Mutating a minibinder against the ATP-dependent Clp protease proteolytic subunit

The target is the ATP-dependent Clp protease proteolytic subunit from Pseudomonadaceae.

Target sequence: MRRSNVAKRLSAGALALLAAGCLTEASAEMTVIRGEGSAASTDTASVYFNSGINDRSVSSLLAALSDIALKYPATKNVNLYLNSPGGSMEAGYVAYEFIRHYPLHINTIDAAATDSSATMIYCAAEDRYAAPLASFLLHPAAAAIAVNGYMKPDQAKQAFEDVERENLKFREIYKGCLKLTPEELTTLLSSESNRRRLGYDAAKDIGLITRTPDQLPRGIDRATYLVSDGGSR

Starting binder sequence: MDRLEDLPFSDPEALRKLRRFLEKHADDDDLGLFDFFQLFPQHLRNASPESMEEVFDYFLQFFKKRRGLRDIEA

Backbone model:
């Protein structure tokens, strides 16, 4: 079963989305559903993160996690479901650090795709799960290239140094999250041609997945938070 | 995005505490981030999730603007 290996899609862009002036990208929105009463017998809360990674989507994620910790401090398990193509390295790193210091027990679950900077968020939990057909993408950071300008030698050097600094974040996070040697990490992070697309078994083999599906606490949540940018990705 | 004092915060106390925290840690990129995640959410104890979202959005923009760096993605 090889669905994830061929799914390299370009977004359709904003051509058909909005006609009202300069609105071009969907922003992440947070929806909260609170499970009250006796039917909420489990000690869980869930966050579904179905968005690219940017300042807005990470703000919504952190707000959801903070609301759980502040309103439901007795929650035994927080389940963070990820479906994300990645995005901003800086926003992703902020989410990683927040989750690393999170006061409640948190599980991360790759629900469909956990790509690129989203893998930093996934690695922030010790207890890591995935759906059987979920996929991961591990690859180096990239710098944005100026669309309407030229790049002088010093700008090219600075861009490379900025990317290398961000790849050190991947290296440090993956060192604790994956069973890869330092040489394998260097190879992975040195070139896009060395990127790794992983299905369930490959991700488990390198230690990315740490739990089996039957170990995931399930039930009716105390609260459910949806962070979505209006679609998959 | 406007300055912090120009945003429509639903919790004025949270706004004041956020402003004070950011001022205290203006020159400390890494320690300020760590202190923020350890300490600041406690000040939002009575805030709505939407108010918390506004606080984190401003904090992320503040943090990003301070660094003045190229957009890096993965």

Every structure and effect on binding described here is a computed estimate, presumably reasonable but never measured.

1. Q: Does D57E/L60T/A74G render the starting binder less effective at binding the target?

A: Yes, it is predicted to be less effective. In the binder's fourth helix, E57 gains a salt bridge to target R56, but T60 touches only target D55, where leucine also reached V58, S59 and V94. At the binder's C-terminus, G74 keeps its backbone hydrogen bonds to target G87 and S117 but lacks alanine's methyl group and loses contact with M89, A141 and F170. Lost hydrophobic contact may outweigh the new salt bridge, though no mutation is isolated. The starting design remains the running best.

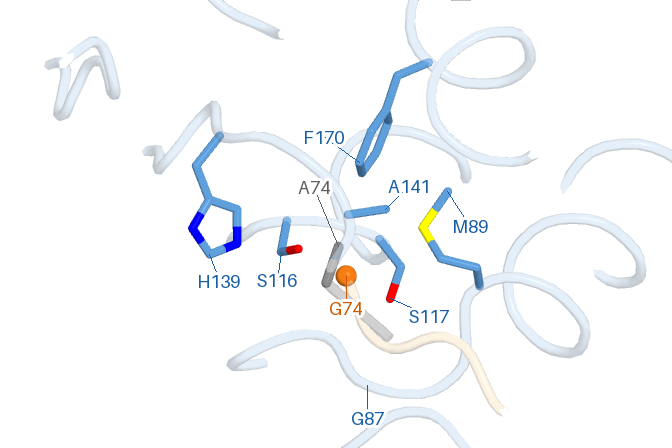
A74G near target M89, S117, A141 and F170, with the old side chain in gray, the new in orange and target residues in blue. Here and below, any dashes link polar atoms that lie close in one sampled model; the discussion ignores those that don't recur across predictions.

2. Q: How, does F34E change binding to the target?

A: It boosts predicted binding. F34, in the binder's third helix, rested against target H101, whereas glutamate has no stable partner. Binder L31 now meets target V94 and binder E53 meets A63, while binder F37 leaves L62 and V94. Removing the ring may let the binder settle differently, but the contacts give no clear explanation. F34E enters the running best.

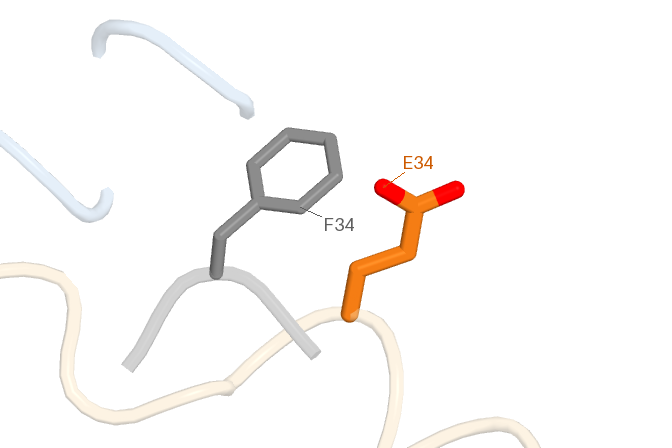
F34E, with the old binder laid onto the new pose and no target residue near enough to draw.

3. Q: True or false: with N46E, the binder no longer binds the target as well as the running best.

A: True, it is predicted to bind less well. Neither asparagine nor glutamate at this binder loop position touches the target consistently, so the contacts do not account for the loss. N46 stays.

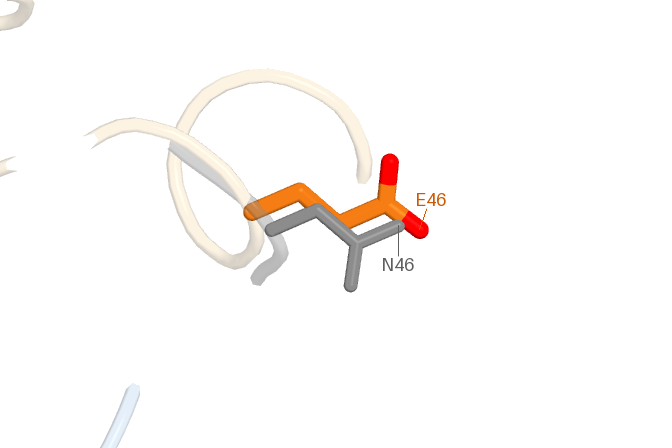
N46E, with no target residue close enough to show.

4. Q: Would E53Y/F56M/L60N be a gain or a loss for binding to the target?

A: A large predicted loss. All three sit in the binder's fourth helix. Y53 lies against target S59 and S60 but gives up glutamate's salt bridge to R56 and hydrogen bond to S60. M56 keeps most of phenylalanine's neighbours, without its flat ring. N60 hydrogen bonds to target S59 but abandons leucine's contacts with D55, V58 and V94. Charge pairing and hydrophobic fit may both suffer, and the blame cannot be divided. None is kept.

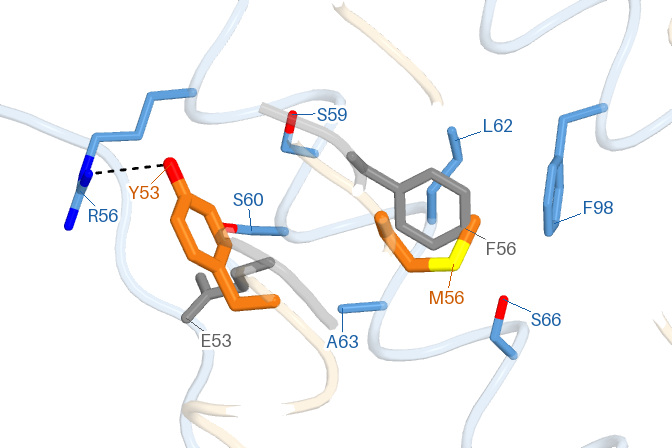
E53Y and F56M among target R56, S59, S60, L62, A63, S66 and F98.

5. Q: Does binding survive F56L intact?

A: No, it is predicted to weaken sharply. Binder F56 lies across target S59, L62, A63, S66 and F98. With leucine, the binder cannot be placed reliably on the target, so there are no new contacts to interpret. Hydrophobicity alone seems insufficient here, and the ring's breadth and shape probably matter. F56 stays.

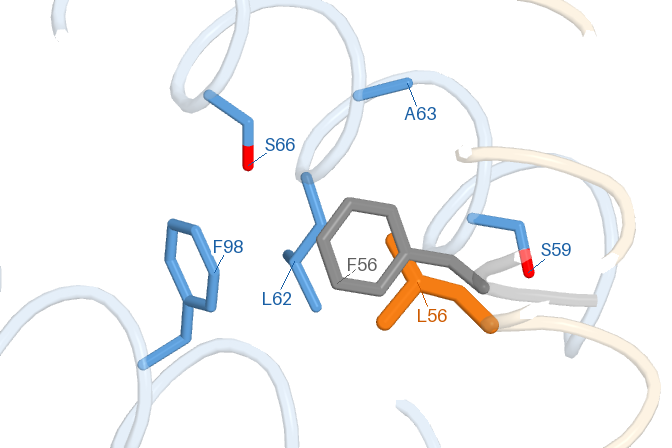
F56L beside target S59, L62, A63, S66 and F98.

6. Q: Is A74S likely to be harmful to binding?

A: Yes, the prediction is that it harms binding. The binder's terminal serine keeps the backbone pairing with target G87 and S117, still touches M89 and F170, and adds a hydrogen bond to H139. However, it loses target A141, and nearby binder I72 loses A142. Taken with the glycine design, this suggests that the niche prefers a small nonpolar group. A74 stays.

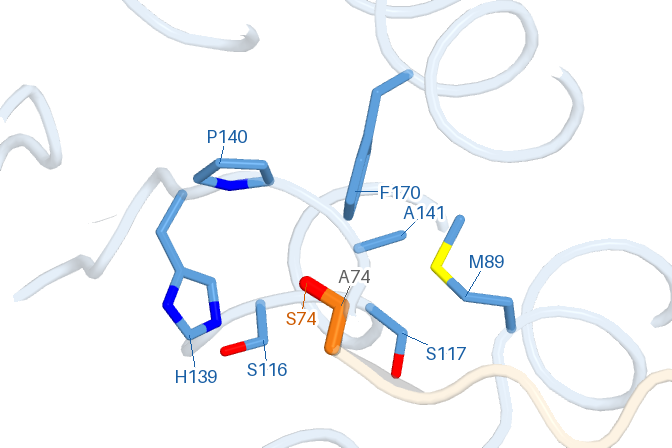
A74S amid target M89, S116, S117, H139, A141 and F170.

7. Q: Does D57E/F63R/K64R render the binder less effective at binding the target?

A: No, it is predicted to be more effective. Along the binder's fourth helix, the longer E57 reaches target R56 for a salt bridge and retains the backbone hydrogen bond to S59. R63 replaces a phenylalanine that had no regular partner and pairs with target E90. R64 preserves lysine's salt bridge to target D55 and adds a hydrogen bond to S88. Complementary charges plausibly help, but the credit belongs to the set, especially as D57E also appeared in the unfavorable design 1. All three join the running best.

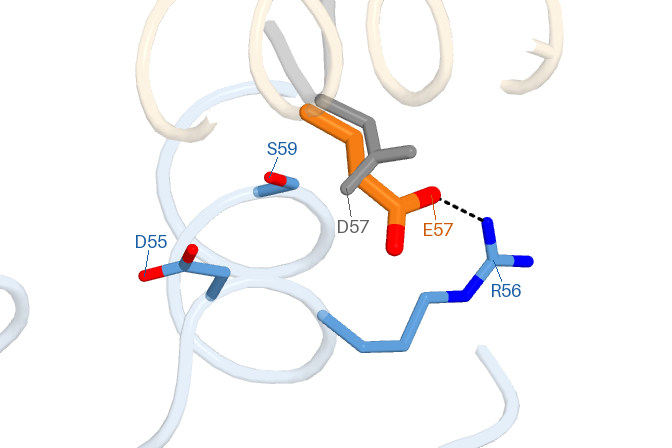
D57E next to target D55, R56 and S59.

8. Q: In brief, what does E50D/R67L/E73N do to binding?

A: It leaves predicted binding about as it is. In the binder's fourth helix, D50 gives up a faint brush with target M30, and L67 forfeits arginine's salt bridge to E90. In the tail, N73 touches target G87 and pairs with the backbone of A142, just as glutamate did. Main-chain hydrogen bonds can survive a change of side chain, which may explain that tolerance. The running best is unchanged.

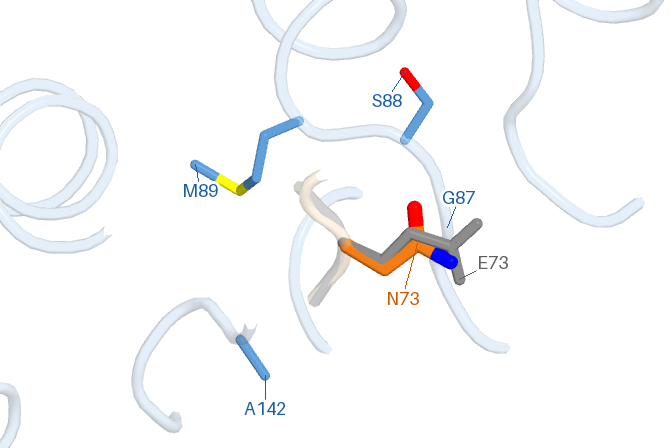
E73N alongside target G87, S88, M89 and A142.

9. Q: True or false: L15E leaves the binder holding the target less well than the running best does.

A: False; it is expected to bind about as well. Position 15 is in the binder's second helix, and neither leucine nor glutamate makes lasting contact with the target. Binder E53 picks up target M30 and A63, with no evident benefit. L15 is retained.

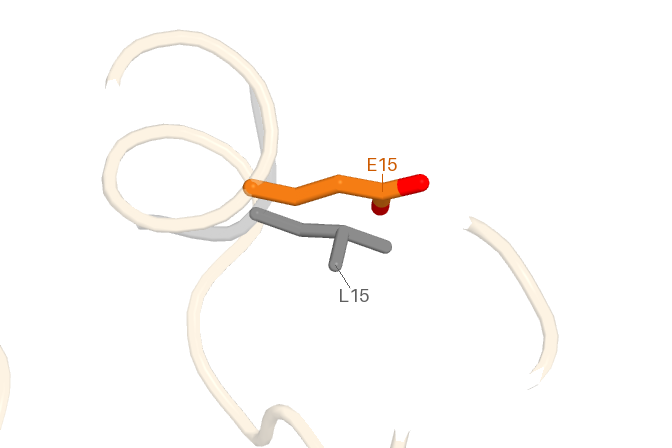
L15E, with no target residue within drawing range.

10. Q: Would R63S be a gain or a loss for binding?

A: Neither one, as modelled. Serine is too short to replace the binder's salt bridge from R63 to target E90, and binder R64 loses its hydrogen bond to S88. Binder D30 also comes up against the like-charged target E97. The bridge from position 63 seems dispensable, perhaps because binder R67 can also pair with E90, so it is unlikely to explain design 7 by itself. R63 stays.

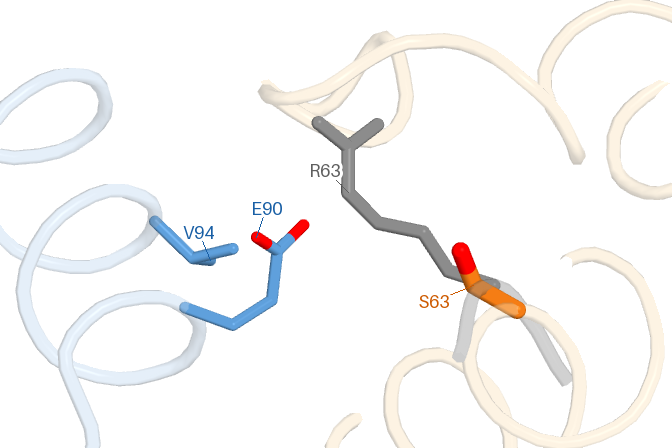
R63S near target E90 and V94.

11. Q: Does binding come through P49D intact?

A: No, it weakens greatly in the prediction. Binder P49, at the start of the fourth helix, rests on target M30 and D67. Aspartate forms salt bridges with target R34 and K71, but also puts a negative charge beside D67. The backbone hydrogen bonds from binder A47 to target K71 and from binder E57 to target S59 disappear. Repulsion and the loss of proline's compact, rigid ring may cost more than the bridges return. P49 stays.

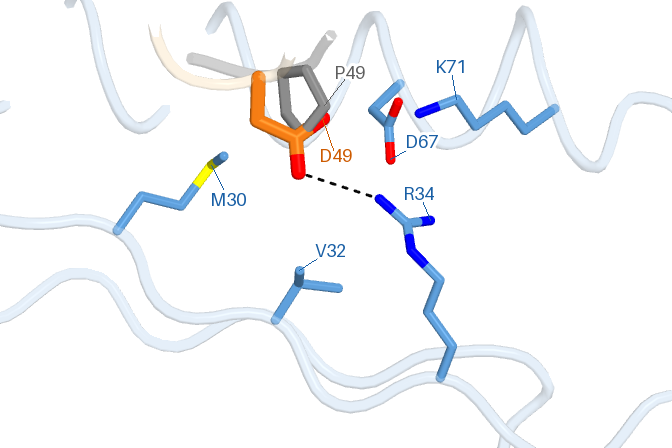
P49D among target M30, V32, R34, D67 and K71.

12. Q: Is L33Y likely to be harmful to binding?

A: Yes, very harmful by prediction. Leucine and tyrosine at this position in the binder's third helix both touch target F98, so the contacts do not explain the drop. One possibility is that the bulky ring and its hydroxyl fit poorly against the target helix. The mutation is discarded.

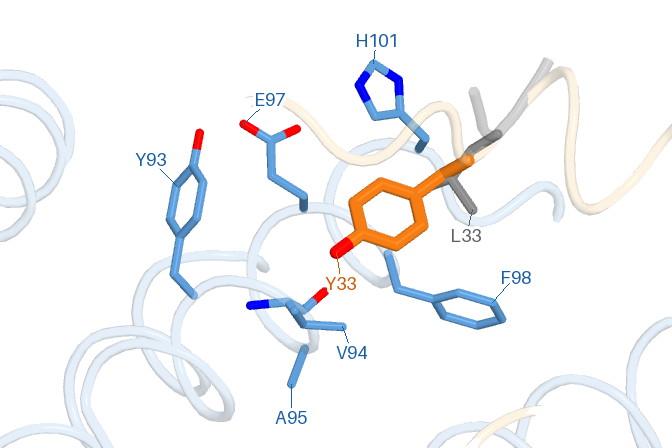
L33Y facing target Y93, V94, E97, F98 and H101.

13. Q: Does L33M/F36G/P49W make the binder less effective against the target?

A: Yes, less effective in the prediction. Binder M33 keeps target F98 and extends to E97 and H101. Position 36 has no settled target contact before or after, though glycine can destabilize a helix. Binder W49 trades target M30 for V32 while staying against D67, and the hydrogen bond from binder A47 to target K71 vanishes, as with P49D. Proline may help position the preceding loop, but any of the three mutations could be responsible. None is carried forward.

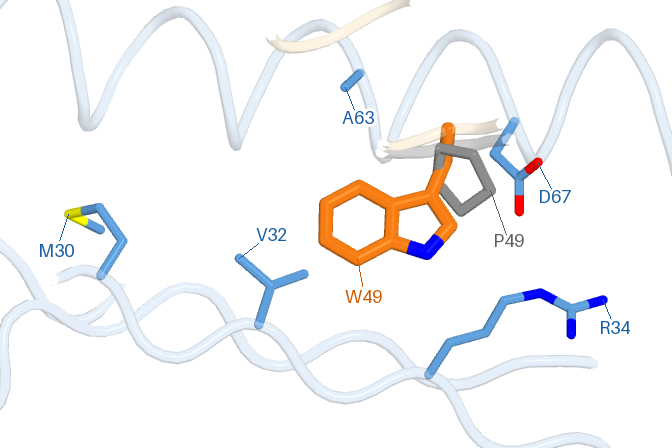
P49W against target M30, V32, R34, A63 and D67.

14. Q: Put briefly, how does F56V change binding?

A: It erodes predicted binding. Binder V56 still touches target S59 and L62 but falls short of A63 and F98, and binder E57 loses its backbone hydrogen bond to S59. The drop is milder than with leucine, so size alone cannot order the replacements. Still, every design without the aromatic ring has fared worse, and F56 remains.

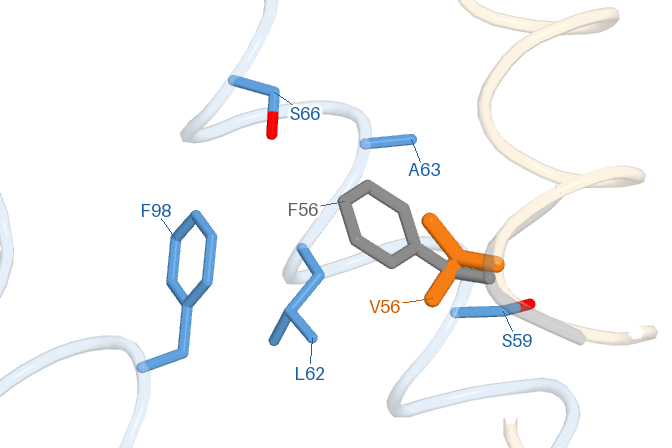
F56V with target S59, L62, A63, S66 and F98.

15. Q: True or false: with L33V, the binder no longer binds as well as the running best.

A: False; it is now predicted to bind better. Binder V33 keeps target F98 and adds H101. Elsewhere, binder D30 reaches target H101, F37 reaches Y102 and E53 reaches M30. Methionine also touched H101 in a design that did worse, so that contact is no guarantee. More plausibly, a compact side chain lets this part of the binder sit closer, which fits the poor result with tyrosine. L33V enters the running best.

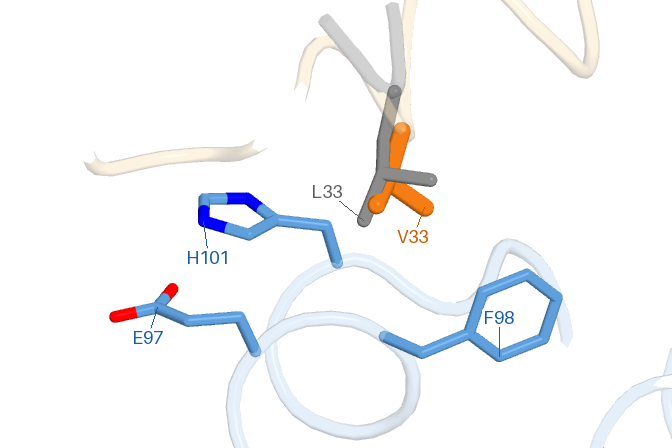
L33V beside target E97, F98 and H101.

16. Q: Would S48E be a gain or a loss for binding to the target?

A: A large loss, as computed. Neither residue at this binder loop position holds a target contact, yet binder D30, L31 and F37 lose touch with target H101, E97 and Y102, respectively. Serine just before a helix often caps it, so replacing it might shift the binder's fold, though that is conjecture. S48 stays.

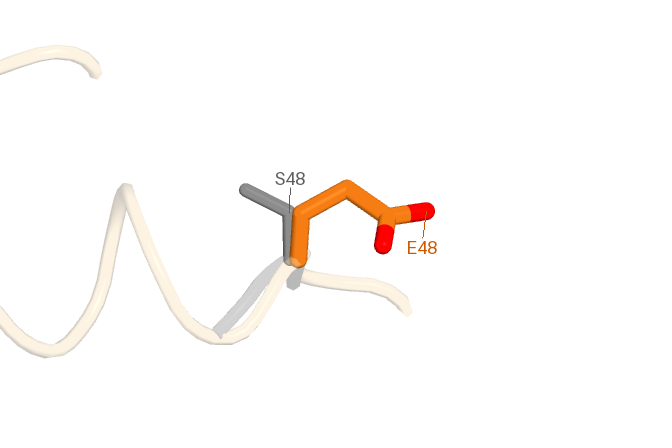
S48E, with no target residue near enough to appear.

17. Q: Does binding survive L31Y/E50D/E57L intact?

A: No, it is predicted to weaken. In a binder loop, Y31 keeps leucine's contacts with target V94 and E97, adds Y93 and hydrogen bonds to E90. D50, like glutamate, only grazes target M30. L57 lies against target D55 and R56 but cannot form the salt bridge to R56. Binder D30 and V33 both lose target H101. The missing bridge or the bulkier loop residue could be at fault, and the set is not adopted.

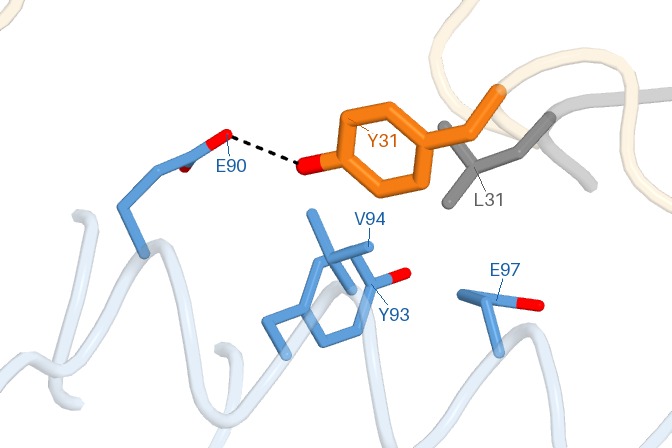
L31Y near target E90, Y93, V94 and E97.

The best design overall is design 15, which carries L33V/F34E/D57E/F63R/K64R. It is predicted to bind far better than the starting binder, and its interface is modelled with confidence.

Final binder sequence: MDRLEDLPFSDPEALRKLRRFLEKHADDDDLGVEDFFQLFPQHLRNASPESMEEVFEYFLQFRRKRRGLRDIEA

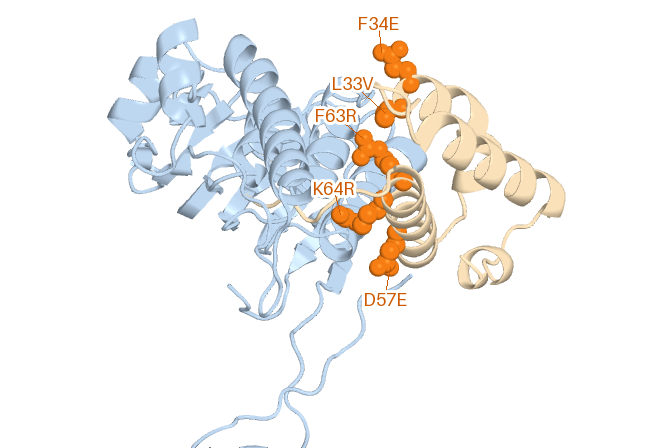
The whole final complex, with the target in pale blue, the binder in pale orange and side chains that differ from the start as orange spheres.

What does this target want from a binder? The predictions favor a well-fitted hydrophobic core: an aromatic F56 against target L62, A63 and F98, a compact V33 beside F98 and H101, and glutamate over phenylalanine at binder position 34. Binder F37, L60 and I72 supply further nonpolar contact, though none was tested alone. Around this core, the predictions favor acidic binder residues at 53 and 57 facing target R56 and arginine at 64 facing D55, on evidence from combined mutations. The binder's salt bridges from 63 and 67 to target E90 each appear dispensable.

The predictions also favor a binder tail that pairs through its backbone with target G87, M89, S117 and A142, and ends in a small nonpolar A74 near M89, A141 and F170. Keep binder N46, S48 and P49, even though the first two have no direct target partner. Avoid aliphatic replacements at 56, tyrosine at 33, serine at 74 and added negative charge at 46, 48 or 49. A new salt bridge or hydrogen bond does not by itself ensure better predicted binding.